# Minibinder variants against an AraC effector-binding domain

The target was an AraC effector-binding domain-containing protein from Bacilli.

Target sequence: MLLKDVEKVHKQKMKFIGFSTKASLNEDIQFNIVKNLREQILTQLPLIKNRLNDSIFLIQVYEEEEWTPDTPYTHMVAVEVKDFSVVPNAMITHTIPNGEFLVFKHRGPEENIDSTYIAMNEWLEENNYVAPRLFDIEQWEDLTAMNNHDHIIKIYIPL

Starting binder: DYRLVKYAMSLVKDMDKEFAKKVYRLMAKVVYLYYYGYNGEEAKKIAKDMVADFIAENGVTSEEQKRALKKIVVFLLLQYFADFEPTAEDLQ

Predicted starting complex, target first:
């Protein structure tokens, strides 16, 4: 479980449309919050004409200094778009300003992703990236492969 | 999940970097029990031995730290194993 190929990248402003909800860690586990958001975006994909890529993104936004497993935070499942000229009725928008990111890769089934988050947090502390972050992003390039042992999820950590 | 890892590590006080690294490795081993296909009862048994071995191997003498390490393992079992039923002792 060694992290290799950690990259630092510059990303231009990113524009997202999709579905979001506030839910705790325990609520997501019990009620499949993220998976339900994923189903919502999948049913609406044909309505989105201005996507920049074929990826689906999970964006998690953190707002509080103290946290318990029952403290809600924002989960958004979204696609990246060129602009907000066409936003389907039920969707919301989210913009991430240009900035620097560390990119980590999870290799394997989606349900083992927290093994990668554990290794990432160890790596970040060893390399003195200790500031709490306000959000992170997962990039899912192929949802049909999310349970495959060779599937890759990219994880973007803002600097 | 970032919040999962952050919360788990916050349960242990007074860690230097070398000890923290070992705690991350213990957490990874427990999470891998789910990936390997163990059920909650099997995982609890294995994880209980893992934390006992960790305490012995690292010379942990602080009762507060011992309780915190056990709480981390219980927390991870609760997050990953729907069939895990903690006892009152586990939740101390």

All structures here were modeled, and every effect on binding is a prediction rather than a measurement.

## Round 1: Y7E

Binder Tyr7, in helix 1, rested against the target's Trp67 and Pro69. With Y7E, the design ranked far worse than the start. No reliable bound arrangement emerged, possibly because a charged glutamate is a poor partner for those nonpolar rings.

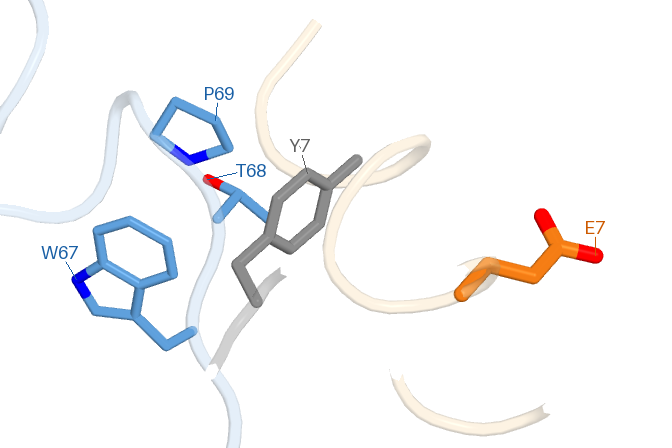
Y7E overlaid on the earlier pose, with the old side chain gray, the new one orange, and target Trp67, Thr68 and Pro69 blue. These views use one predicted model apiece and draw its polar contacts as dashes; some don't hold up in repeat predictions, and the text doesn't count them.

## Round 2: D1E

In the binder's N-terminal loop, Asp1 touched target Leu25 and hydrogen-bonded to Tyr73, while its backbone bonded to Asp114. D1E gave a large predicted loss. The variant's placement was uncertain. Since the charge was unchanged, the extra methylene may have put the carboxylate somewhere unsuitable.

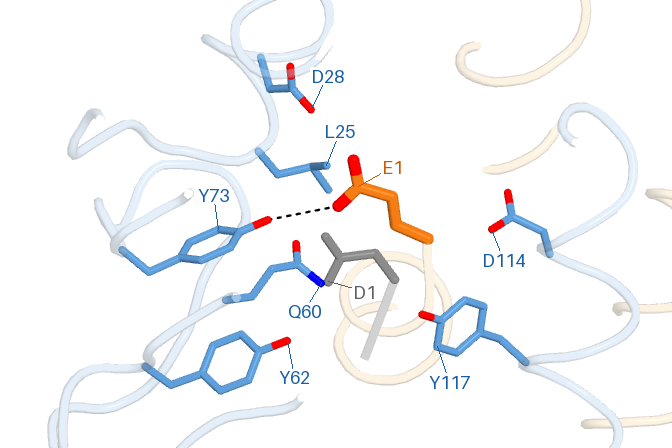
D1E among target Leu25, Tyr73 and Asp114.

## Round 3: R3D

Arg3 of binder helix 1 lay against the target's Tyr62, Trp67 and Tyr73. Predicted affinity was far lower with R3D. There was no dependable complex to inspect, but a carboxylate would plausibly be costly to bury among these aromatic rings.

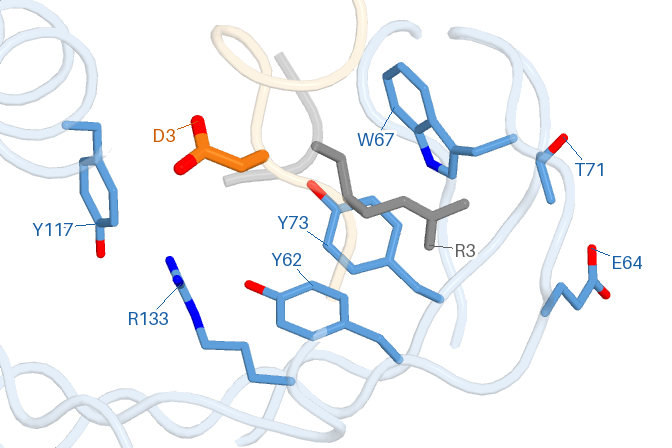
R3D superimposed on the earlier pose, near target Tyr62, Trp67 and Tyr73.

## Round 4: Y24I

From binder helix 2, Tyr24 covered target Ile118, Asn121, Glu122 and Glu125, hydrogen-bonding to Asn121 and Glu125. Y24I was computed to be strongly unfavorable. The binding mode was left unresolved, perhaps because isoleucine offers neither the broad ring nor the hydroxyl.

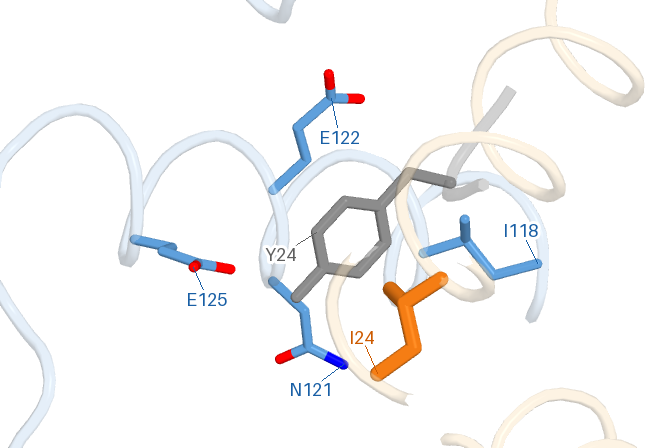
Y24I facing target Ile118, Asn121, Glu122 and Glu125.

## Round 5: A20R

Ala20, in binder helix 2, had no consistent contact with the target. A20R ranked far better and became the incumbent. Arg20 formed a salt bridge with target Glu125, the likely source of the gain. Elsewhere, binder Tyr2 gained a hydrogen bond to the backbone of target Arg133, while binder Lys17 lost its bond to Asn128 and Tyr24 its packing against Glu125.

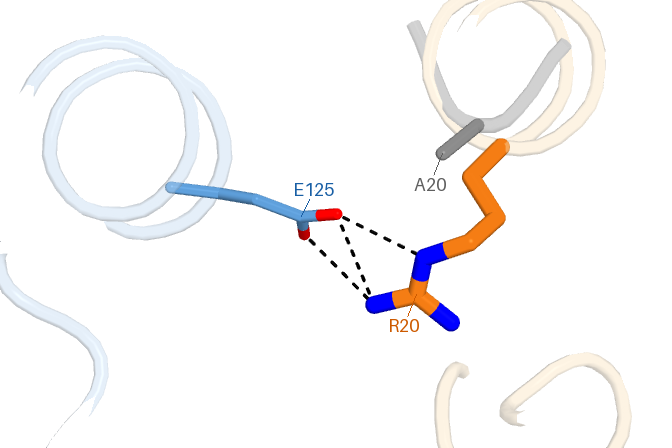
A20R beside target Glu125.

## Round 6: D1I

Binder Asp1 still touched target Leu25 and bonded to Tyr73 and, through its own backbone, Asp114. The D1I variant was expected to be a much weaker binder than the incumbent. It could not be placed reliably. A branched hydrocarbon probably cannot satisfy the polar groups around this position.

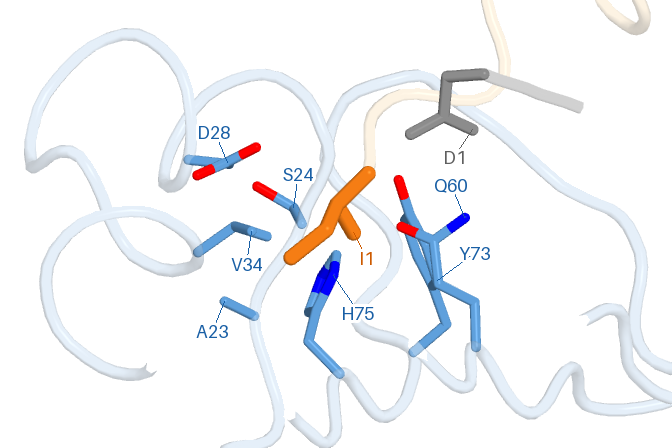
D1I overlaid on the earlier pose, with target Asp28, Gln60 and Tyr73.

## Round 7: R3D

In the incumbent carrying Arg20, binder Arg3 contacted target Tyr62, Trp67 and Tyr73 and hydrogen-bonded to the Glu63 backbone. R3D ranked far worse on this background. Asp3 kept only Trp67 and Tyr73. Binder Tyr2 also lost its bond to target Arg133, and binder Leu4 left Leu25. Poor solvation of the acid between aromatic rings could explain the penalty.

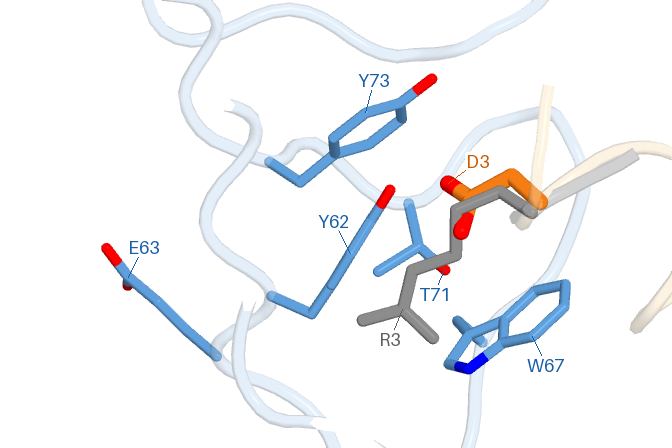
R3D with target Tyr62, Glu63, Trp67 and Tyr73.

## Round 8: V5M

Val5, in binder helix 1, nestled against target Tyr117, Ile118 and Asn121. A large predicted loss followed V5M. Met5 retained Tyr117 and Ile118 but not Asn121, and binder Tyr2 lost its bond to target Arg133. The site seemed to suit a compact side chain better than a long, flexible one.

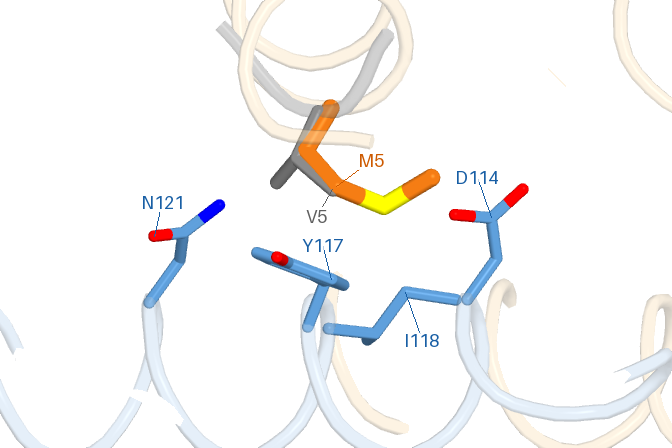
V5M against target Tyr117, Ile118 and Asn121.

## Round 9: M27I

Met27 of binder helix 2 leaned on target Ile118. M27I lowered predicted affinity. Ile27 still met Ile118, but binder Tyr24 no longer did, and the bond from binder Tyr2 to target Arg133 disappeared. Branching near the backbone may have disturbed neighboring packing, outweighing new hydrogen bonds from binder Tyr35 to the target backbone at Glu111 and Asn112.

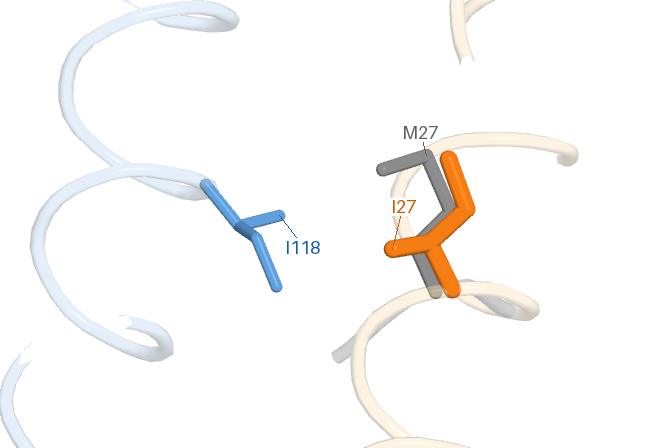
M27I next to target Ile118.

## Round 10: R3A

Binder Arg3 stretched across target Tyr62, Trp67 and Tyr73 to the Glu63 backbone. R3A ranked better and was carried forward with A20R. Ala3 touched target Leu25, Trp67 and Tyr73. Binder Tyr7 traded target Trp67 for Thr68, and binder Tyr24 gained a hydrogen bond to Asn121. A methyl group apparently fit this aromatic patch well, suggesting that aspartate had suffered from its charge more than its shortness.

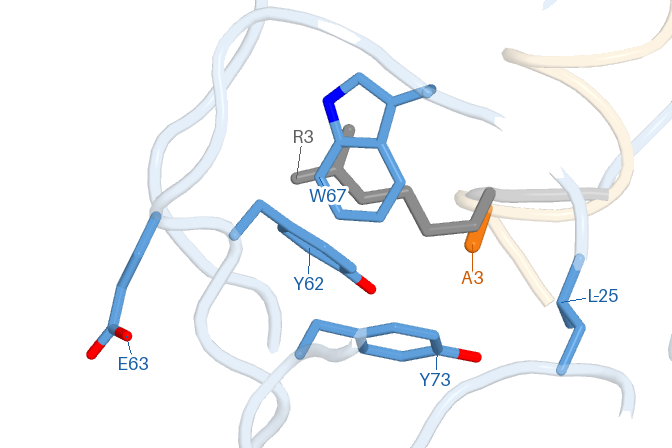
R3A amid target Leu25, Tyr62, Trp67 and Tyr73.

## Round 11: Y80R

Tyr80, in binder helix 4, lay against target Asp114 and hydrogen-bonded to it. Y80R left predicted affinity about the same and was not kept. Arg80 bonded to the backbone of target Glu111 instead. Target Asn121 gained contact with binder Tyr2 but lost its bond to Tyr24. These exchanges may have roughly canceled.

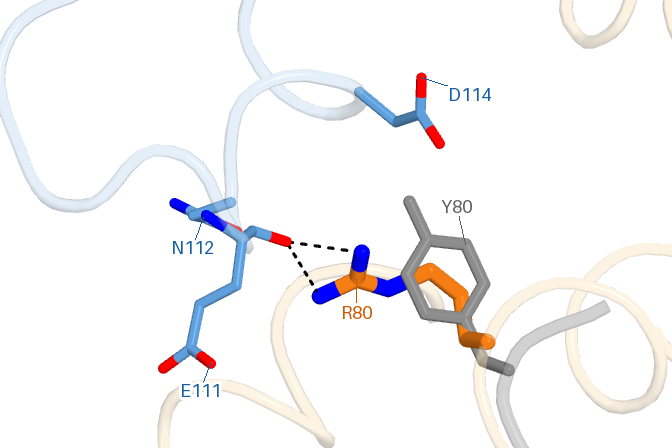
Y80R near target Glu111, Asn112 and Asp114.

## Round 12: Y2K

Tyr2 of binder helix 1 sat against target Tyr62 and Arg133. Y2K was computed to be highly unfavorable. Lys2 touched Tyr117 instead, binder Leu4 left target Leu25, and binder Tyr24 and Gln79 lost their bonds to Asn121 and Asn26, respectively. The ring probably helped seat the binder, and target Arg133 may also have repelled lysine.

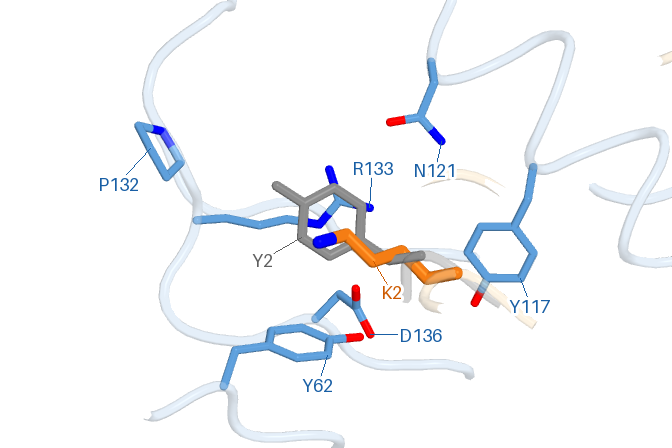
Y2K with target Tyr62, Tyr117 and Arg133.

## Round 13: F75M

Phe75, in binder helix 4, spanned target Leu25 and Pro69. With F75M, the design was expected to be a weaker binder. Met75 reached only Pro69, binder Val31 parted from target Ile118, and binder Tyr24 lost its bond to Asn121. The slimmer side chain likely covered this nonpolar patch less well.

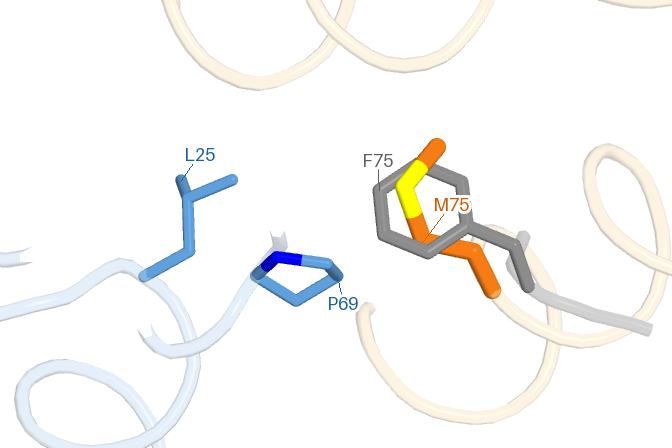
F75M alongside target Leu25 and Pro69.

## Round 14: D1R

Binder Asp1 contacted target Leu25 and Tyr73, with hydrogen bonds to Tyr73 and, from its backbone, Asp114. D1R brought a predicted gain and joined the incumbent. Arg1 kept the backbone bond, lay along target Leu58, Ile113, Tyr117 and Glu138, and formed salt bridges with Glu110 and Glu138. Its long, positive side chain probably exploited an acidic site that neither glutamate nor isoleucine could complement.

Target Trp67 also gained a bond from the backbone of binder Ala3 and regained contact with Tyr7. Binder Leu4 left target Leu25, and binder Tyr24 lost a bond to Asn121.

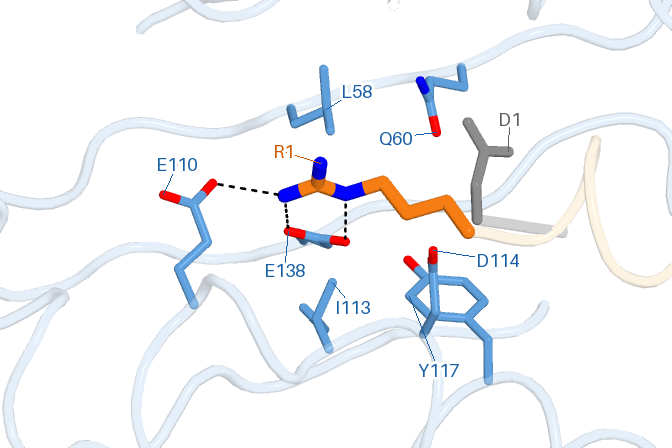
D1R among target Leu58, Glu110, Ile113, Tyr117 and Glu138.

## Round 15: Q79R

Gln79 of binder helix 4 touched target Leu25 and Ile29 and hydrogen-bonded to Asn26. Q79R ranked about level, so the incumbent stayed. Arg79 kept Ile29 and formed a salt bridge with Asp114, while the backbone of binder Arg1 switched from target Asp114 to Gln60 and Tyr62. The new interactions may merely have offset those given up.

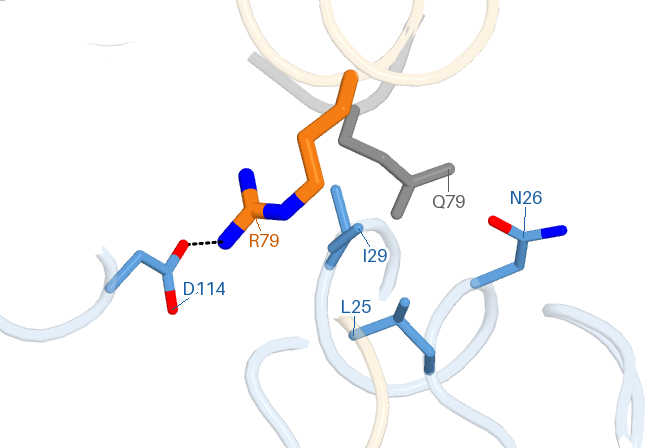
Q79R near target Leu25, Asn26, Ile29 and Asp114.

## Round 16: Y80D

Binder Tyr80 still rested on target Asp114 and hydrogen-bonded to it. Predicted affinity was much lower with Y80D. Asp80 made no lasting contact with the target, although binder Arg1 added packing against Glu110 and Val31 against Asp114. Since arginine had been tolerated, short reach and repulsion from Asp114 were plausible causes.

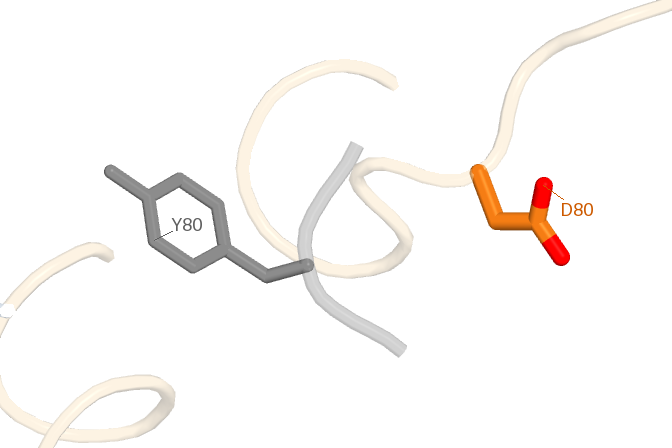
Y80D with the old binder overlaid on the new pose and no target residue near enough to draw.

## Round 17: Y32D

Tyr32, in binder helix 2, only grazed target Ser115. Y32D was computed to be roughly neutral and was not retained. Asp32 brushed Ser115 just as lightly, suggesting that this peripheral position contributed little.

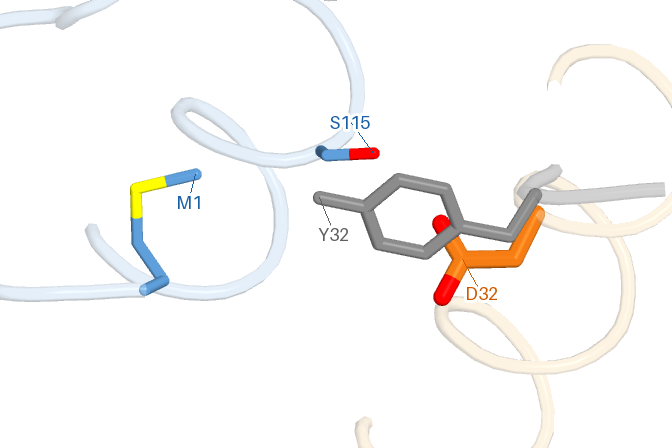
Y32D with target Met1 and Ser115.

## The final design and the target's preferences

The best design carried D1R+R3A+A20R. It ranked far better than the start, and its interface was predicted with confidence.

Final binder: RYALVKYAMSLVKDMDKEFRKKVYRLMAKVVYLYYYGYNGEEAKKIAKDMVADFIAENGVTSEEQKRALKKIVVFLLLQYFADFEPTAEDLQ

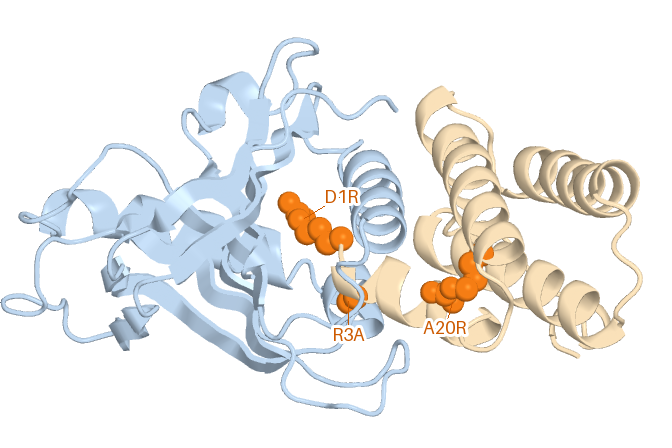
The final complex, with the target pale blue, the binder pale orange and the side chains changed by D1R+R3A+A20R as orange spheres.

The predictions favored a binder whose N-terminus and first helix fit the target closely. That meant arginine at position 1 to reach target Glu110 and Glu138, a small, neutral alanine at 3 against Trp67 and Tyr73, and a compact valine at 5 against Tyr117, Ile118 and Asn121. Tyrosines were preferred at binder position 2, beside target Tyr62 and Arg133, and at 7, over Trp67 and Pro69.

Along binder helix 2, they favored arginine at 20 opposite target Glu125, tyrosine at 24 for both packing and hydrogen bonding, and unbranched methionine at 27 on Ile118. In helix 4, they favored phenylalanine at 75 across target Leu25 and Pro69. Binder positions 79 and 80 accepted long hydrogen-bonding side chains, with arginine about equal to the original glutamine and tyrosine.

The changes to avoid were glutamate or isoleucine at binder position 1, acids at 3, 7 and 80, and extra length at 5. The replacements tried for the rings at 2, 24 and 75 were also predicted losses. An added acid was tolerated only at position 32, on the rim of the interface.